Researcher: The target is a Sel1 repeat protein from Chryseobacterium: MRNLIFLFLSVPCILACSDKNNAKNEINNNITDTVKVLKEGNPYLVNYENKERIKKLLDNAIKNGDTLAYQDAFKDFSTSGHLQEFLYYSVKMAKNHNYSGGYFDTYYILNLLNNQNGYLSIKDKNESLFYLLRAYEMGNSNAKYKIKDLFLKENKKIPTSESVLEK

The starting nanobody, numbered sequentially along its chain: QVQLQESGGGLVQAGGSLRLSCAASGYTISTSTMGWYRQAPGKEREFVAAIDIFGNTNYADSVKGRFTISRDNAKNTVYLQMNSLKPEDTAVYYCAAFSPLNPDYGYWGQGTQVTVSS

Folding the sequences together gives this model.
Amino acid sequence: MRNLIFLFLSVPCILACSDKNNAKNEINNNITDTVKVLKEGNPYLVNYENKERIKKLLDNAIKNGDTLAYQDAFKDFSTSGHLQEFLYYSVKMAKNHNYSGGYFDTYYILNLLNNQNGYLSIKDKNESLFYLLRAYEMGNSNAKYKIKDLFLKENKKIPTSESVLEK
Amino acid sequence: QVQLQESGGGLVQAGGSLRLSCAASGYTISTSTMGWYRQAPGKEREFVAAIDIFGNTNYADSVKGRFTISRDNAKNTVYLQMNSLKPEDTAVYYCAAFSPLNPDYGYWGQGTQVTVSS
């Protein structure tokens, strides 16, 4: 393999890369502009990056069970692309404040992460399903819709949240 | 290949209404925040409306009360109902899809022209 010759050719490529960059920029302008532009002008990113606002919302949600503050924070994290970070807060709202929306949101975030990475294990699927079933058992309307889609539409029995917490 | 295709634009008189549609192909919108942005000639693209995966909506102050965003996950389509249109609403309207897990990734449609005459 002639890596030394290829490395020397890469130095002249710096000048050619400026020409490729111009052509690439022109192609990007004419074909797709799918990345970076979404971050600029996105009001949800501005809200998410306002750390004092976010801290205030989350402190009110976690300390006092303030579901309106929780929902505002969820919106800022979800619409800015930072929803994975919100998992900690959705679990705290679920467990410490018996908030069915916290159980559903925890299911939703875990399900998104599992789909992004593919199936990890039966344990990981059972964990997300546990949160969905708890939300359903508490009367959460989003969970009711999802349970109908997963089980009733498929003519399957709905398990209990306790039954998926095995071993 | 992901495509977002806007439709429903056109010429309308001030005070009129239009309904924009954004049909997605190669992409399932139920896992995305969907939004509408607009760009008038010589101006920067600005936020108009967004709807998250749970149906929560947000609007720019300039359109609040006049515009309504909605989604139909079964048709893989998002809508913008625009009422009480003003000449300053004249712009190219773009549909956008945003990942809730990655702030760097999203998709834009090609845009549809809305022209509001006085």
């Amino acid at each position: 393999m002639r890596n030394l010759i290829f490395l020397f050719l890469s130095v002249p490529c710096i000048l050619a890369c400026s020409d490729k960059n111009n052509a690439k920029n022109e192609i990007n302008n004419n074909i797709t502009d799918t990345v970076k532009v979404l971050k600029e002008g996105n009001p949800y990113l501005v809200n998410y990056e306002n750390k004092e606002r976010i801290k205030k919302l989350l402190d009110n949600a976690i300390k006092n069970g303030d579901t309106l503050a929780y929902q505002d924070a969820f919106k800022d994290f979800s619409t800015s692309g930072h929803l994975q970070e919100f998992l900690y807060y959705s679990v705290k709202m679920a467990k410490n404040h018996n908030y069915s929306g916290g159980y559903f949101d925890t299911y939703y975030i875990l399900n998104l992460l599992n789909n992004q990475n593919g199936y990890l294990s039966i344990k990981d699927k059972n964990e997300s399903l546990f949160y969905l079933l708890r939300a359903y058992e508490m009367g959460n309307s989003n969970a009711k819709y999802k349970i109908k889609d997963l089980f009733l539409k498929e003519n399957k029995k709905i398990p209990t949240s306790e039954s998926v917490l095995e071993k | 290949q992901v495509q977002l295709q806007e439709s429903g634009g056109g010429l309308v008189q001030a005070g009129g209404s239009l309904r924009l549609s954004c049909a997605a192909s190669g992409y399932t919108i139920s896992t995305s925040t969907m939004g509408w942005y607009r760009q008038a000639p010589g101006k920067e693209r600005e936020f108009v409306a967004a709807i998250d995966i749970f149906g929560n909506t947000n609007y720019a102050d300039s359109v609040k009360g006049r515009f309504t965003i909605s989604r139909d996950n079964a048709k893989n389509t998002v809508y913008l109902q625009m009422n009480s249109l003003k000449p300053e609403d004249t712009a190219v309207y773009y549909c956008a899809a945003f990942s809730p897990l990655n702030p760097d990734y999203g998709y834009w449609g090609q845009g549809t022209q809305v022209t509001v005459s006085s």

Modeller: All structures and binding effects here are predictions, and none is an experimental measurement.

Researcher: What happens with A50S and N102L?

Modeller: Computed binding goes down sharply, and no reliable pose emerges. In the starting design, A50 in CDR2 rests against target Y44, and N102 in CDR3 makes a backbone hydrogen bond with target G81. Serine adds polarity beside an aromatic ring, while leucine may favor a different loop shape. Either could be responsible, and the start remains the running best.

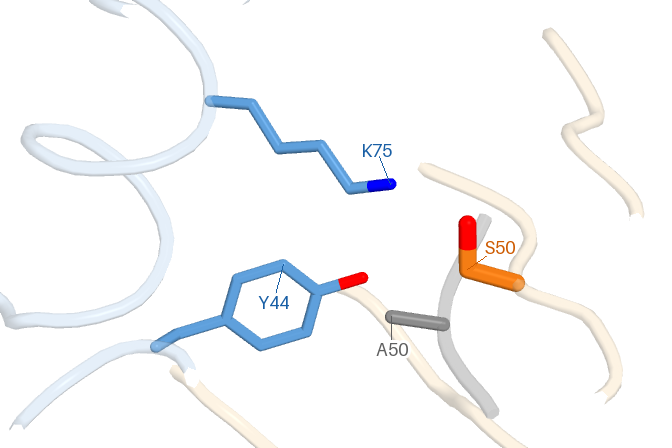
A50S near target Y44 and K75, with the old side chain gray, the new one orange and target residues blue. The close-ups each come from a single predicted structure, whose polar contacts are dashed; a bond that most other predictions lack is treated as absent in the text.

Researcher: And D52S, N56W, P100L and D104L together?

Modeller: Computed binding goes up, and this becomes the running best. In CDR2, S52 gives up aspartate's faint contact with target S78 and T79, while W56 lies against target K75, where asparagine had no lasting contact. In CDR3, L100 keeps the backbone hydrogen bonds to target H82 and L83 and adds packing on S78. L104 trades a salt bridge with target K39 for a light touch on T34 and V35. Tryptophan's broad ring suits a lysine's hydrocarbon stem, but with four edits and a shifted pose, none can take the credit.

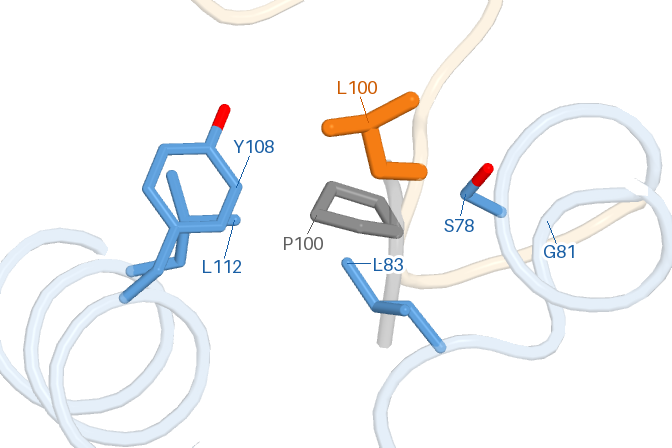
P100L among target S78, G81, L83, Y108 and L112.

Researcher: What about F98L with Y105G, both in CDR3?

Modeller: This takes computed binding down, so neither is kept. F98 only grazes target V37 and N42, whereas leucine settles against L38 and S80. Glycine loses Y105's packing on target E26. It also makes the backbone more flexible, which might outweigh leucine's new contacts.

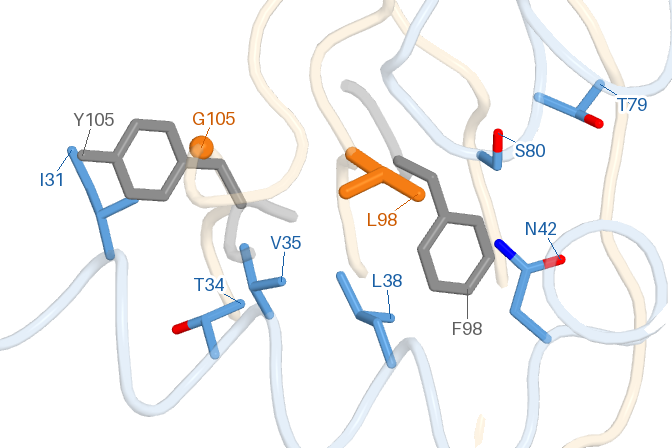
Y105G and F98L, with target residues including L38, N42 and S80.

Researcher: How do T33M, L100Y, P103L and L104Y fare?

Modeller: Computed binding goes far down, with no dependable pose, and all four are dropped. In the running best, T33 in CDR1 just reaches target Y44, S78 and T79, while L100 and P103 hold CDR3 along target G81 to L83. L104 is only lightly engaged. Every replacement is larger and one removes a rigid proline, so crowding or a changed loop shape is plausible.

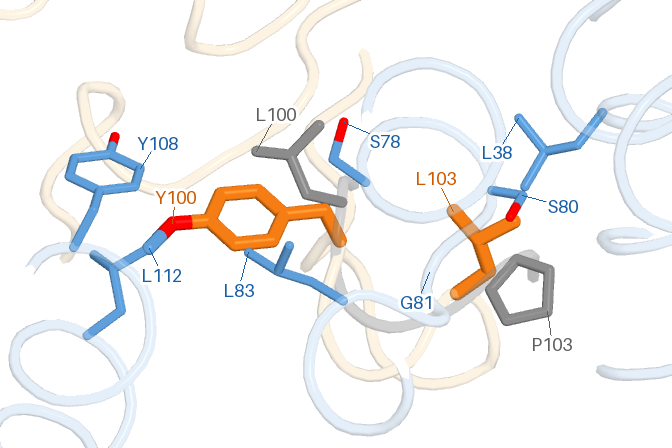
L100Y and P103L near target S78, G81 and L83.

Researcher: What does F54D do alone?

Modeller: It sends computed binding steeply down, leaving no trustworthy pose, and is discarded. F54 in CDR2 packs against F74 on a target helix. Aspartate removes that ring and brings a charge that is costly to shield from water, which suggests this spot needs a hydrophobic surface.

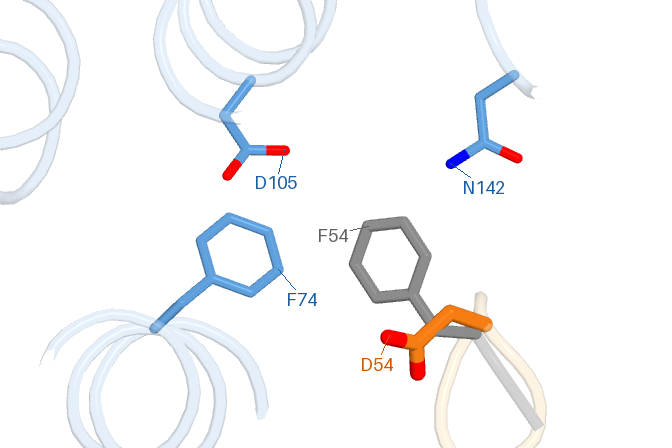
F54D beside target F74, D105 and N142.

Researcher: And L100W with L104G?

Modeller: Down goes computed binding, by a wide margin, so the running best stands. The pose is too uncertain to read. Tryptophan may be too large where L100 fits against target S78 and L83. Glycine removes little contact at 104, but could loosen CDR3.

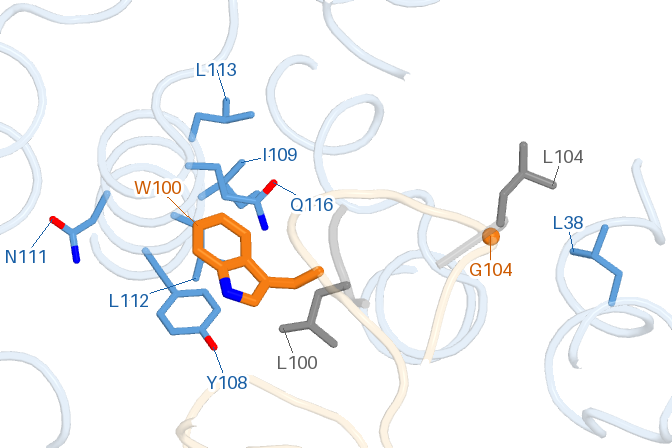
L100W and L104G, with target residues including L38, Y108 and L112.

Researcher: What comes of T33Y and Y105H?

Modeller: Computed binding goes down heavily, without a credible pose, and neither carries forward. Tyrosine may crowd the spot where T33 skims target Y44, S78 and T79. Histidine also changes the ring lying against target E26, so the cause stays open.

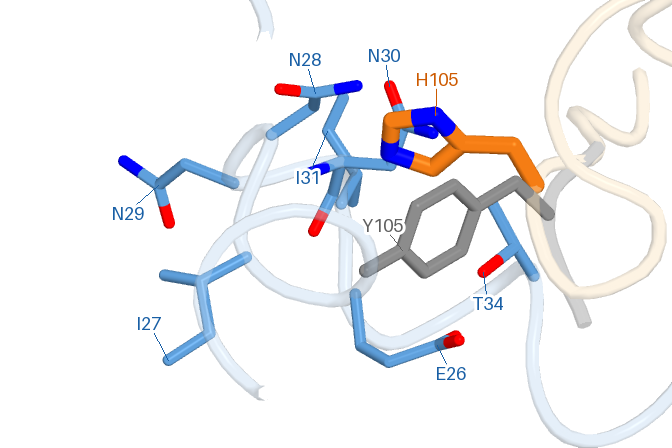
Y105H beside target E26 to I31 and T34.

Researcher: How about F54E?

Modeller: Computed binding goes sharply down, again with no settled pose, so F54 stays. Glutamate reaches farther than aspartate, but apparently that length cannot replace an aromatic face against target F74. The nearby target D105 may also repel either acid.

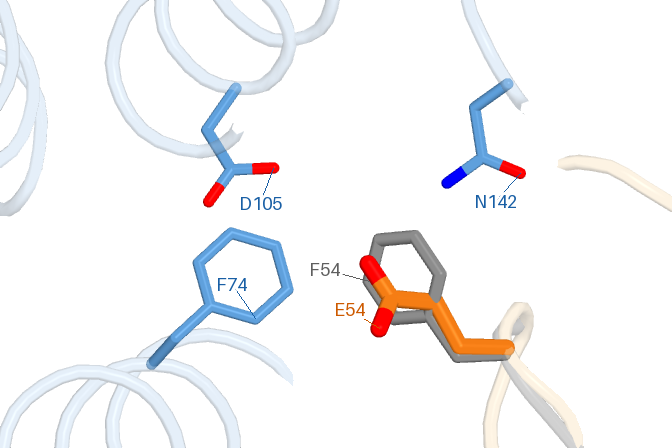
F54E beside target F74, D105 and N142.

Researcher: What does Y105S do?

Modeller: With it, computed binding goes up, giving a new running best. The tyrosine's packing on target E26 gives way to a slight serine contact with N22. The pose shifts, so binder F98 gains packing on target G41 while framework W108 loses it on V37. The smaller residue may let the nanobody seat differently, though the contacts alone don't explain the gain. The earlier glycine came with F98L, so it isn't a clean comparison.

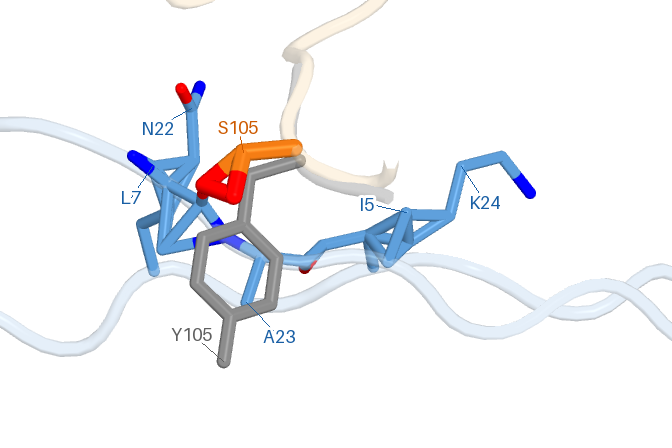
Y105S near target N22, A23 and K24.

Researcher: And W56F, F98L, L104Y and S105T?

Modeller: Computed binding goes a long way down, no convincing pose appears, and the set is dropped. The first two edits shrink side chains that pack on the target, W56 on K75 and F98 on G41 and N42. The others enlarge residues that only brush target N25 and N22. Lost packing is a reasonable guess, but the effects can't be separated.

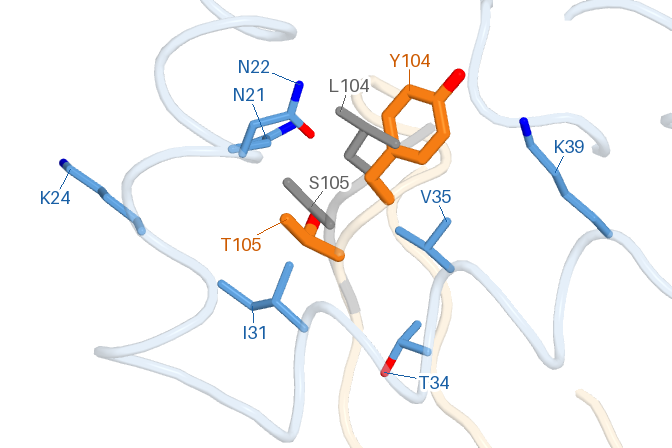
L104Y and S105T, with target residues including N22, K24 and V35.

Researcher: What about F54N with W56D?

Modeller: Computed binding goes down steeply and the pose is unresolved, so both rings stay. These edits remove the CDR2 aromatics covering target F74 and K75. Aspartate could in principle pair with the lysine, but small polar groups probably can't replace so much packing.

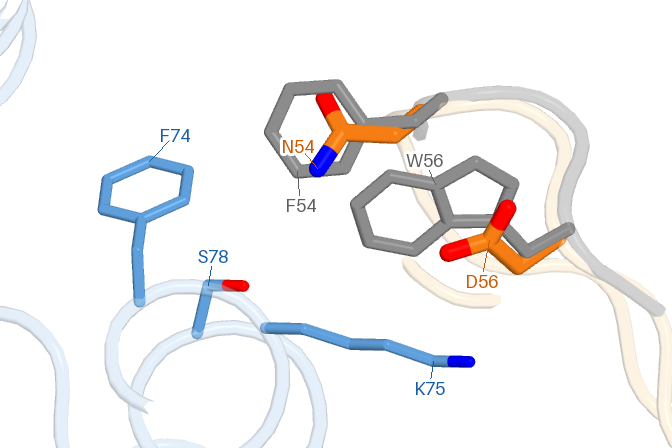
W56D and F54N near target F74, K75 and S78.

Researcher: How does Y107P fare?

Modeller: It drives computed binding far down and isn't kept. Neither residue at this CDR3 position holds a steady target contact. Yet the pose shifts, and binder N58 loses its hydrogen bond to target Y44, although L100 gains packing on target S78. The effect looks indirect, perhaps because proline constrains the backbone at the loop's base.

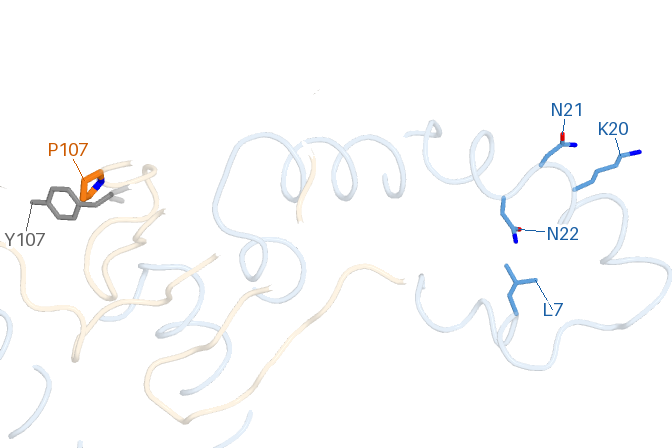
Y107P, with target L7, K20, N21 and N22.

Researcher: What happens with T31H and L100P?

Modeller: Computed binding goes up, and both join the running best. In CDR1, T31 packs on target L112. Histidine keeps that contact and reaches Y108 on the same helix, where its polar ring both packs and hydrogen bonds. Restoring proline at 100 preserves the packing on target L83 and the backbone bonds to H82 and L83. The pose shifts, and binder W56 gains packing on target Y44. Histidine's contacts offer a plausible explanation, but proline's stiffness may contribute.

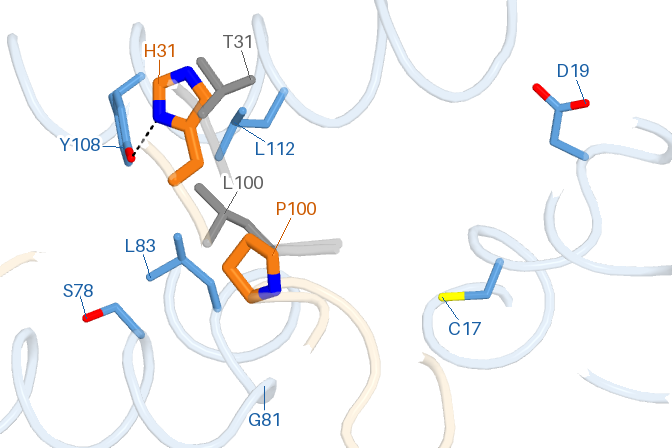
L100P and T31H, with target residues including L83, Y108 and L112.

Researcher: And F54G with F98H?

Modeller: Computed binding goes down a great deal, leaving the running best unchanged. F54 packs on target F74, K75 and T79, whereas glycine merely brushes Y44. F98 packs on target V37, G41 and N42, while histidine meets V35 and S80 and hydrogen bonds to the T79 backbone. The nanobody takes a different pose, possibly because it has lost its anchor at 54.

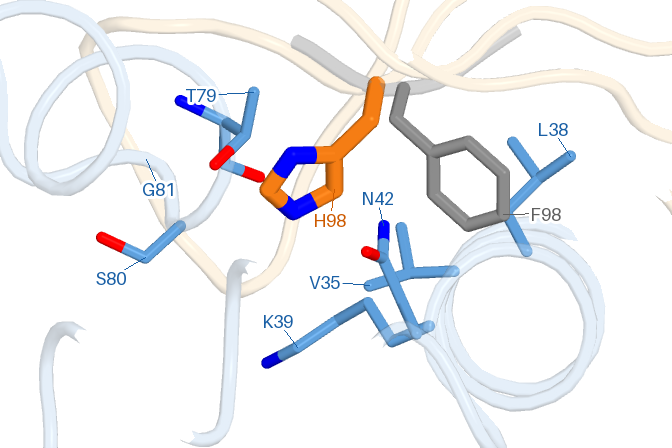
F98H, with target residues including V35, N42, T79 and S80.

Researcher: What does A50G do?

Modeller: Computed binding goes sharply down, so alanine stays. In the running best, its methyl group rests on P43 in a target loop. Glycine loses that contact and only grazes Y44 as the pose shifts. The methyl probably fills a small hydrophobic gap, and alanine may also steady the binder's strand.

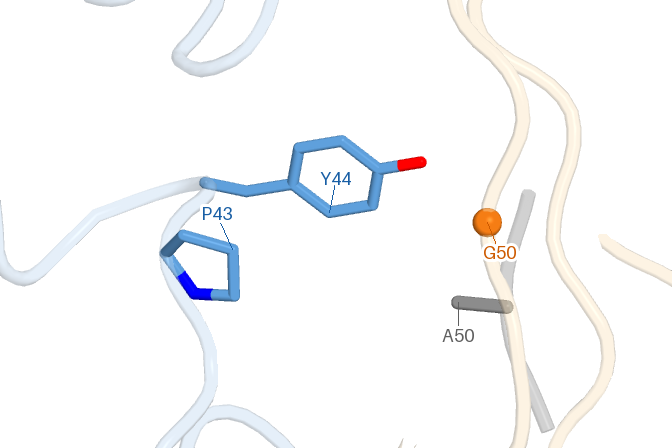
A50G beside target P43 and Y44.

Researcher: How about F54Y and N58D?

Modeller: Computed binding holds about level, and the running best is retained. Y54 keeps the contact with target F74, trades K75 and T79 for F104, D105 and N142, and hydrogen bonds to D105. D58 in CDR2 keeps asparagine's packing and hydrogen bond with target Y44, adding a salt bridge to K75. As the pose shifts, binder T33 gains packing and a hydrogen bond on target T79. Binder H31, however, swaps its hydrogen bond and packing on target Y108, and its packing on L112, for a backbone bond to Y108. The gains and losses seem to cancel.

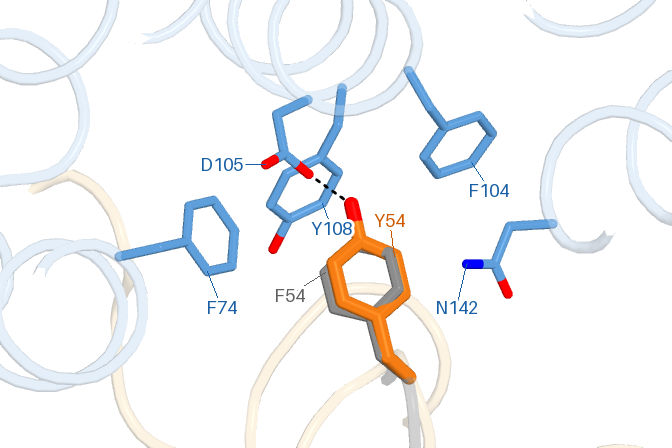
F54Y among target F74, F104, D105, Y108 and N142.

Researcher: What comes of W56Y?

Modeller: Computed binding goes down, and tryptophan stays. Tyrosine keeps the backbone hydrogen bond to target Y44 and the packing on K75, and adds a hydrogen bond to that lysine. But it loses packing on target Y44 and T79, while binder F98 picks up target L38 in a shifted pose. Tryptophan's wider surface seems to be worth more than the extra polar contact.

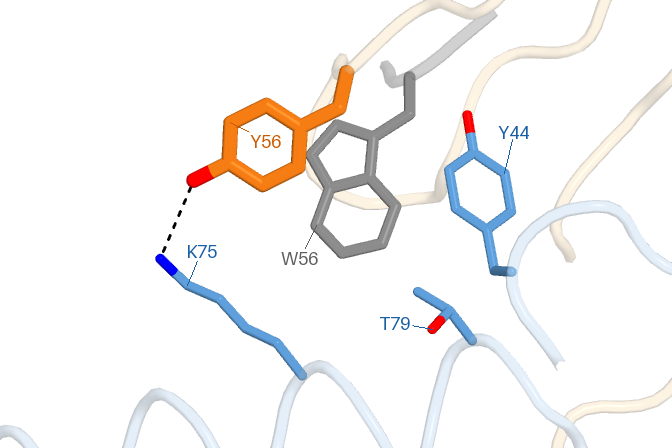
W56Y beside target Y44, K75 and T79.

Researcher: Which design is best overall, and what does this target want?

Modeller: The best carries T31H, D52S, N56W, D104L and Y105S, with the original proline at 100. Its computed binding is far above the start's, and its interface is confidently predicted: QVQLQESGGGLVQAGGSLRLSCAASGYTISHSTMGWYRQAPGKEREFVAAISIFGWTNYADSVKGRFTISRDNAKNTVYLQMNSLKPEDTAVYYCAAFSPLNPLSGYWGQGTQVTVSS

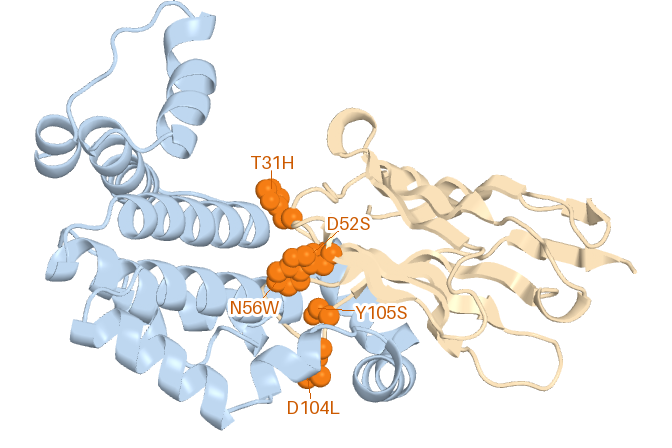
The final complex, with the target pale blue, the binder pale orange and side chains that differ from the start as orange spheres.

Modeller: The predictions favor an aromatic ring at binder position 54 against target F74, and tryptophan at 56 spanning target Y44, K75 and T79. Nearby, binder A50 and framework F47 pack on target P43, while binder N58 hydrogen bonds to target Y44. Histidine at 31 suits target Y108 and L112, though it never appears as a lone edit.

In CDR3, they favor keeping P100 and N102, which bond backbone to backbone with target G81 to L83. Hydrophobic side chains complete the fit, with binder L101 on target L112, L113 and Q116, and binder F98 on target V37, G41 and N42. Serine does better than tyrosine at binder position 105.

The predictions argue against acids at 54, glycine at 50 and proline at 107. Bulky residues at 33 or large aromatics at 100 also look unfavorable, though they appear only alongside other edits. Extra hydrogen bonds or salt bridges bring no predicted gain in the designs that give up established packing for them.